Student: The target is a HutD family protein from Oscillospiraceae: MIQLYRKEHFTAARWAGGTTTQLLILPPDGSYAERTFWVRLSTATVEQARSTFTPLPGIQRELMVLAGSVVLEHRGHHTAALRPYQSDRFDGGWETVSEGVATDLNLMCQNGATGSLTHLPLTAGSETELGAGEQLALYCAAGSCTAVCRGELVELRPGDLLYTDEACLLRAAADADLVAARFALPADAGQKRVHRGGDAHV

The starting minibinder is: NLKEKMEQIIFYLKALVRLFKFLIEEIKELIEVIKEYEEEKNSKKPDEEEIKELEEEIEELKKEIKSVINQINLVIELIIEELQ

Folding the sequences together gives this model.
Amino acid sequence: MIQLYRKEHFTAARWAGGTTTQLLILPPDGSYAERTFWVRLSTATVEQARSTFTPLPGIQRELMVLAGSVVLEHRGHHTAALRPYQSDRFDGGWETVSEGVATDLNLMCQNGATGSLTHLPLTAGSETELGAGEQLALYCAAGSCTAVCRGELVELRPGDLLYTDEACLLRAAADADLVAARFALPADAGQKRVHRGGDAHV
Amino acid sequence: NLKEKMEQIIFYLKALVRLFKFLIEEIKELIEVIKEYEEEKNSKKPDEEEIKELEEEIEELKKEIKSVINQINLVIELIIEELQ
Repeated sequence: MIQLYRKEHFTAARWAGGTTTQLLILPPDGSYAERTFWVRLSTATVEQARSTFTPLPGIQRELMVLAGSVVLEHRGHHTAALRPYQSDRFDGGWETVSEGVATDLNLMCQNGATGSLTHLPLTAGSETELGAGEQLALYCAAGSCTAVCRGELVELRPGDLLYTDEACLLRAAADADLVAARFALPADAGQKRVHRGGDAHV
Repeated sequence: NLKEKMEQIIFYLKALVRLFKFLIEEIKELIEVIKEYEEEKNSKKPDEEEIKELEEEIEELKKEIKSVINQINLVIELIIEELQ
């Protein structure tokens, strides 16, 4: 499976301290507001110097700065100072305050899903192979690259998301910054159909 | 520069290798589904719902195969463009 989402596909929503943009939610009919998801990936702008996070009990989070900087204070737990492409993992149910103005990427996992964010810096002229395995959402934060995955050759531009479980070969003509969100879904999450099953009707 | 263009062509050639390997996999899948379709259609008690599902799967695989062939053609055009 391979799905390419262009930047213009996404819709930003405003909140008191900035914006948030949902990039991916699984299952696709899941809802952030109702907490009916395994995985949610989003970007956000934090336009206020100090922001209090909404507690999200039962949700594991990773926040990576893309531009600017923040300090996350998790009351009774830890403090993390983040520059671009640094991340912090925390429990969504913690009391969290951010200080600083930034753009960031957020991965939320619950209900048996797990995941992580990794910065993938691409140098000009480089080729990078990403293996098959866990599900991958590849976000282009800066620059561009060409990807060949499964039966397609595509160009990733800033703000685009490539969602796949297939191996990819990437090439960057100029410096680029990607972020790989890798995650594992619960065992009964969707299956790729290659031929008819024996008896199950879903 | 010319060196960078030649490196880009090498990447496109690597992409073609991957696309042809995938095309072969898709054609093998289509052959398997056609075999399943023929077996069901020639059985003593053919399941009409299963036959219809297999016919739909065959048409979907044909569309995917055509799409991969179109991608191969696009990559070939990109290589030619780099040589201009």

Every structure and binding effect here is predicted, not measured.

True or false: the first trial's mutation, R18W, weakens the binder's hold on the target.

Tutor: False, it is predicted to bind more strongly. R18, on the binder's first helix, forms a salt bridge with target E129 and rests against V148 and L169. Tryptophan gives up the bridge but touches all three, adding target A167 and C168. Its broad ring probably suits this largely nonpolar patch. R18W is kept.

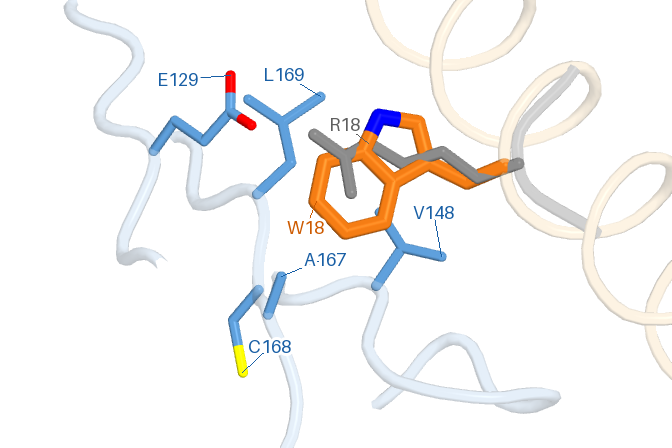
R18W, with the old side chain gray, the new one orange, and target E129, V148, A167, C168 and L169 blue. Throughout, dashed lines are the polar contacts of just the one model drawn; a bond that most other predictions lack is treated as absent in the text.

Student: Any binding benefit from F11Q?

Tutor: None, it's a large predicted liability. Binder F11, on the first helix, lies against target E127, T146, L169, L170 and R171. With glutamine, no reliable bound arrangement emerges, suggesting that a polar amide cannot replace the ring's packing.

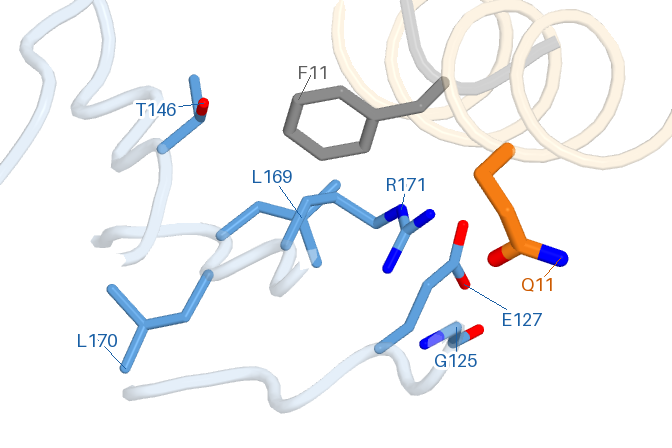
F11Q beside target E127, T146, L169, L170 and R171.

Student: Any binding penalty from Q8E/A15L?

Tutor: Yes, a heavy predicted penalty. On the binder's first helix, Q8 hydrogen-bonds to target R171 and A15 sits against target V148. The variant cannot be placed with confidence. Leucine may be too bulky, but this trial doesn't separate the mutations.

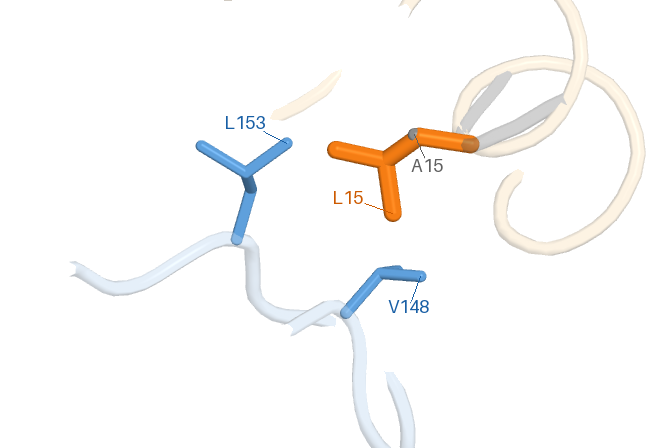
A15L laid onto the earlier design's pose, near target V148 and L153.

Student: What happens to binding when the binder carries W18K/K35E?

Tutor: It is predicted to deteriorate sharply, leaving the binding position uncertain. Binder K35 has no lasting target contact, so losing the tryptophan ring is the likelier cause.

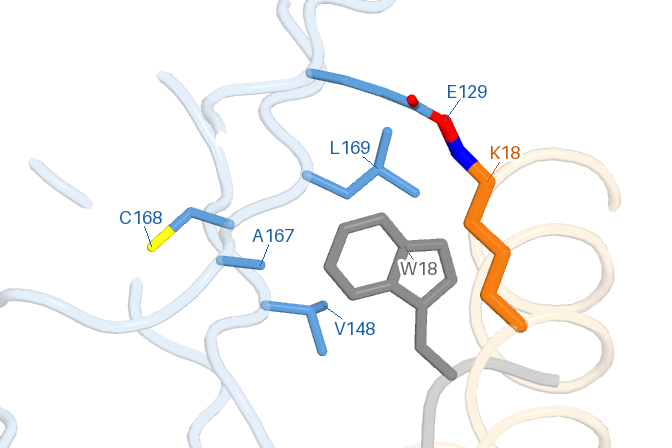
W18K beside target E129, V148, A167, C168 and L169.

Student: Does E26Q/V68A do anything to binding at all?

Tutor: Yes, it strengthens predicted binding. Binder Q26 gains a glancing contact with target R150, while A68, on the second helix, grazes target G151 just as valine does. These contacts don't explain the gain. Both mutations join R18W in the best design so far.

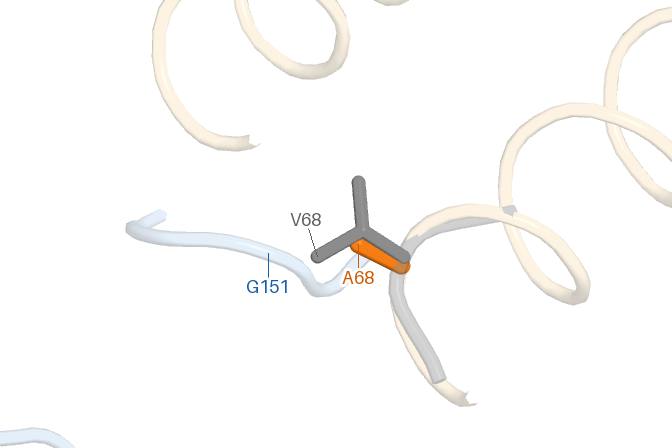
V68A beside target G151.

Student: True or false: L19D makes it a weaker binder.

Tutor: True, far weaker in the prediction. Binder L19 nestles against target V148, G151 and E152, whereas aspartate leaves no dependable complex. Burying a negative charge beside a valine and a glutamate is probably costly.

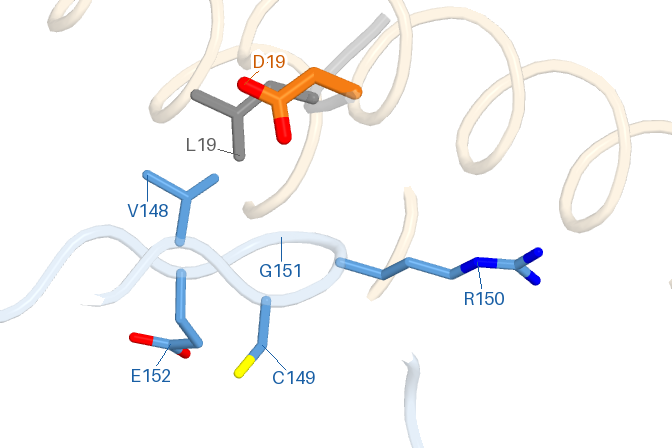
L19D near target V148, G151 and E152.

Student: Any benefit from W18V/Q26Y?

Tutor: None, computed binding falls steeply. Binder Y26 packs and hydrogen-bonds with target R150, but V18 reaches only target V148 within the patch tryptophan covers. That lost coverage probably outweighs the new bond.

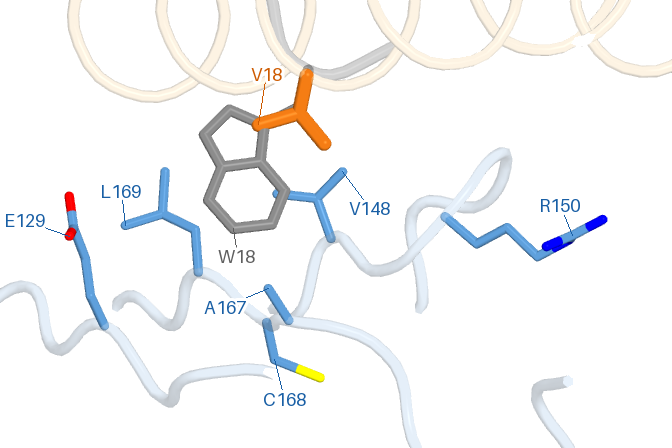
W18V near target E129, V148, A167, C168 and L169.

Student: Any penalty from F22E/Q71K?

Tutor: Yes, a predicted penalty. Binder E22 keeps phenylalanine's contacts with target R150 and G151 and adds a salt bridge to R150. Binder K71 bridges to target E152 but loses glutamine's hydrogen bond to the target L153 backbone. Meanwhile, binder L19 loses target V148 and E152, and binder V75 loses target L153. The charge pairs apparently don't repay those losses.

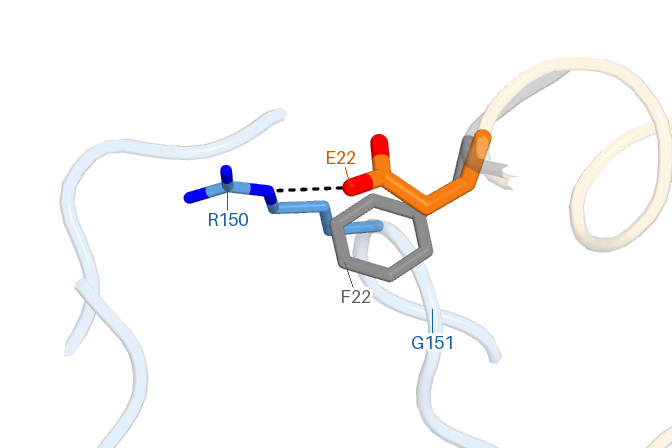
F22E beside target R150 and G151.

Student: What happens to binding with E60S?

Tutor: It is expected to stay level. Neither side chain holds a steady target contact from this second-helix position, and the mutation isn't kept.

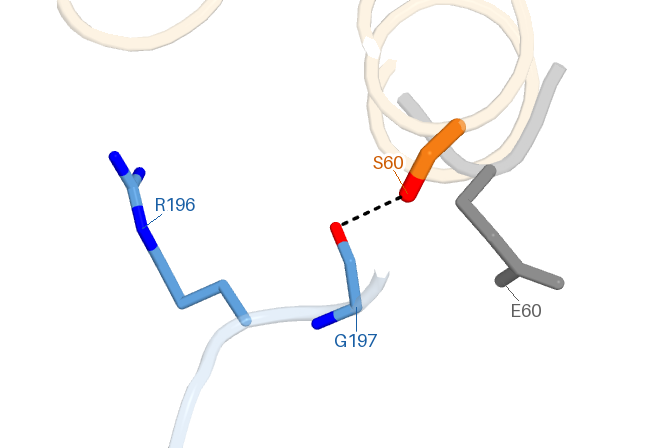
E60S with target R196 and G197.

Student: Does E57I/E64R do anything at all?

Tutor: Not really, it's predicted to be neutral. Binder I57 gains contact with target R196, while position 64 goes from brushing target R150 to placing a like charge near it. The effects may cancel, or both may be small. Neither mutation is kept.

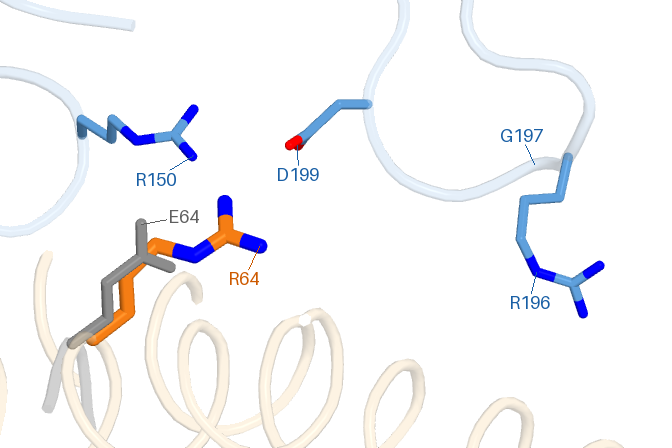
E64R near target R150, R196, G197 and D199.

Student: True or false: L19Q weakens binding.

Tutor: True, as modelled. Binder Q19 touches target G151 and hydrogen-bonds to its backbone, but loses leucine's contacts with target V148 and E152. Together with L19D, this suggests the position needs nonpolar packing.

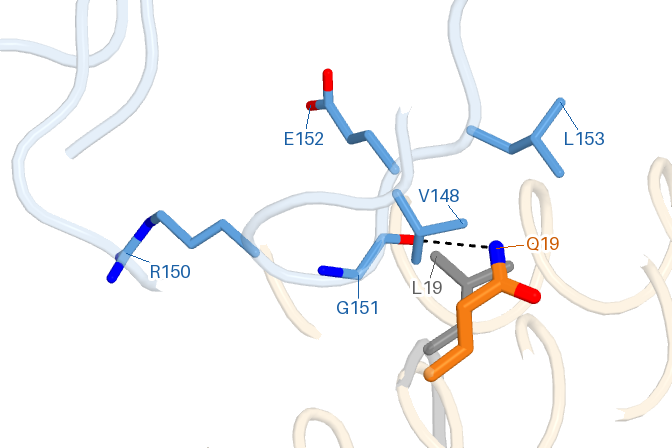
L19Q near target V148, G151 and E152.

Student: Any binding benefit from E64P?

Tutor: No predicted benefit, no harm. Proline removes only a faint contact with target R150. It often disrupts helices, yet seems tolerated here. The binder keeps E64.

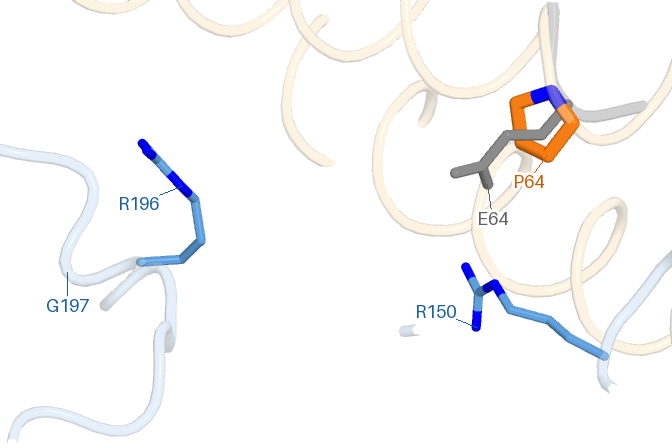
E64P with target R150, R196 and G197.

Student: Any binding penalty from F22Q?

Tutor: Yes, a large predicted one. Binder F22 covers target R150 and G151, and with glutamine no convincing complex appears. Glycine leaves its backbone exposed, so that loop probably welcomes a flat ring.

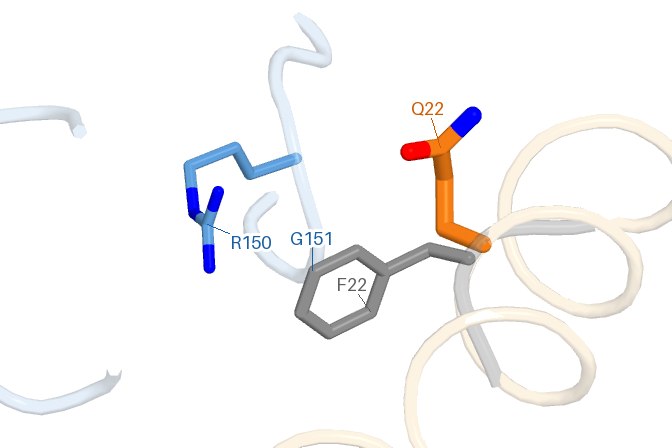
F22Q laid onto the earlier design's pose, beside target R150 and G151.

Student: What happens when the binder carries Q26R?

Tutor: Predicted binding stays level. Arginine replaces a light touch on target R150 with a nearby like charge, perhaps tolerated because water screens it at the interface's edge. Q26 stays in the binder.

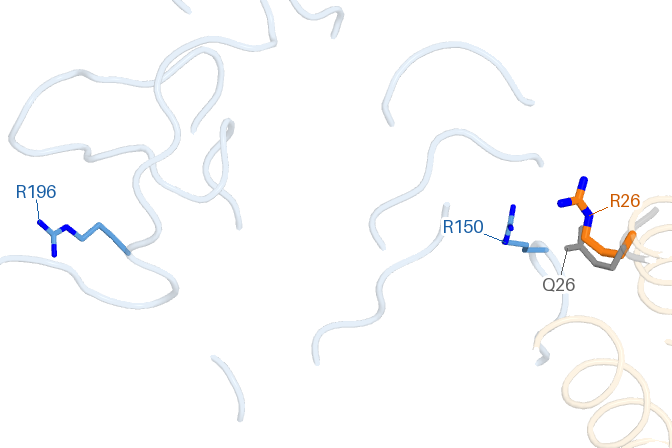
Q26R near target R150 and R196.

Student: Does E25N/Q71H do anything to binding?

Tutor: Yes, it is predicted to strengthen it. Binder H71 retains glutamine's contact with target E152 and hydrogen bond to the L153 backbone, and adds packing against G151 and L153. Binder position 25 makes no steady contact either way, so histidine's ring is the likelier contributor, though no trial isolates it. Both enter the best design so far.

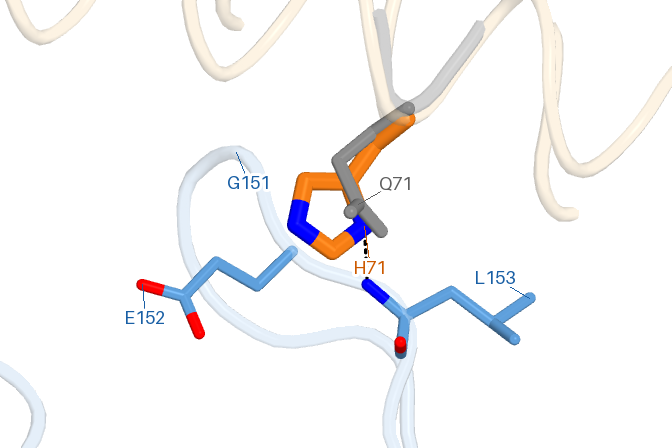
Q71H beside target G151, E152 and L153.

Student: True or false: Q8E alone makes it a weaker binder.

Tutor: False, its computed binding barely shifts. The hydrogen bond to target R171 becomes a salt bridge, while binder K14 loses packing against target E127. Q8E isn't kept, but it points to A15L as the problem in the earlier pair, although the design has changed since.

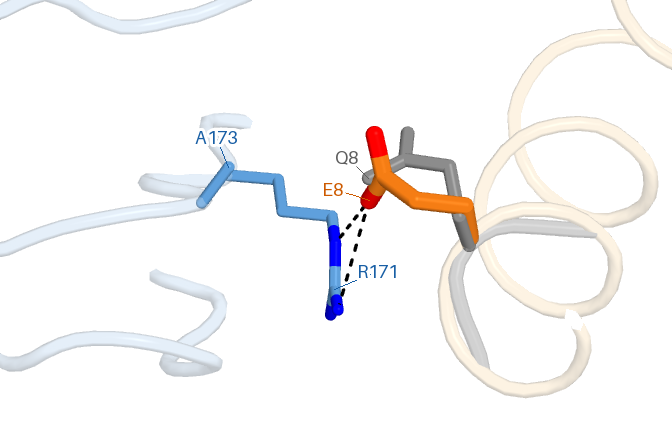
Q8E near target R171 and A173, with the old binder laid onto the new pose.

Student: Any binding benefit from V75G?

Tutor: Yes, a predicted benefit. Valine, on the second helix, presses against target L153, which glycine only skims. Binder Y12 also loses target L153, and binder W18 loses target E129. In exchange, binder E7 gains a salt bridge to target R171, and W18 hydrogen-bonds to the target R150 backbone. Removing bulk may let the binder settle differently. V75G is kept.

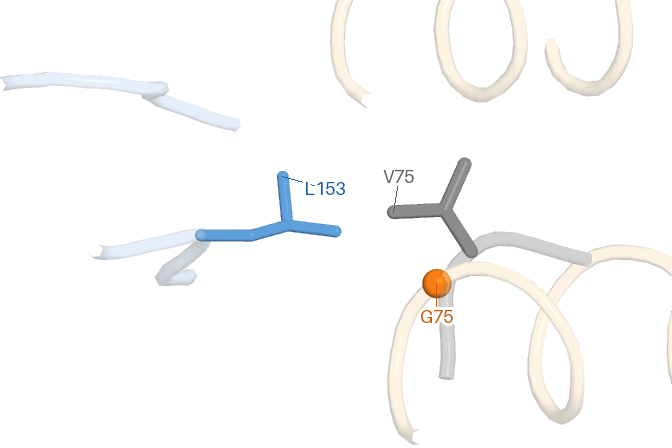
V75G beside target L153.

Student: Which design is best overall?

Tutor: The one carrying R18W/E25N/E26Q/V68A/Q71H/V75G, predicted to bind far better than the start, with a confidently modelled interface: NLKEKMEQIIFYLKALVWLFKFLINQIKELIEVIKEYEEEKNSKKPDEEEIKELEEEIEELKKEIKSAINHINLGIELIIEELQ

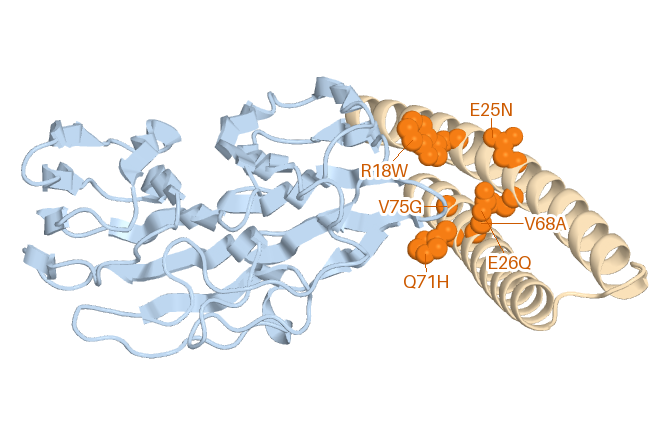
The final complex, with the target pale blue, the binder pale orange, and side chains that differ from the start as orange spheres.

Student: What does this target want from a binder?

Tutor: The predictions favor an aromatic and nonpolar face on the binder's first helix. That means F11 against target T146 and L169 through R171, a broad ring like W18 over target V148 and A167 through L169, nonpolar L19 against target V148, G151 and E152, and F22 over the target's R150 and G151 loop. Binder position 15 probably needs to stay small.

On the second helix, they favor glycine over valine at 75, and probably histidine at 71, against target G151 through L153. Around this core, binder E4, E7 and Q8 meet target R171, binder K14 pairs with target E127, and binder E64 with target R150, although positions 8 and 64 tolerate the changes tried.

They argue against polar or charged replacements at binder positions 11, 19 and 22, against losing the ring at 18, and against giving up packing to gain a salt bridge or hydrogen bond.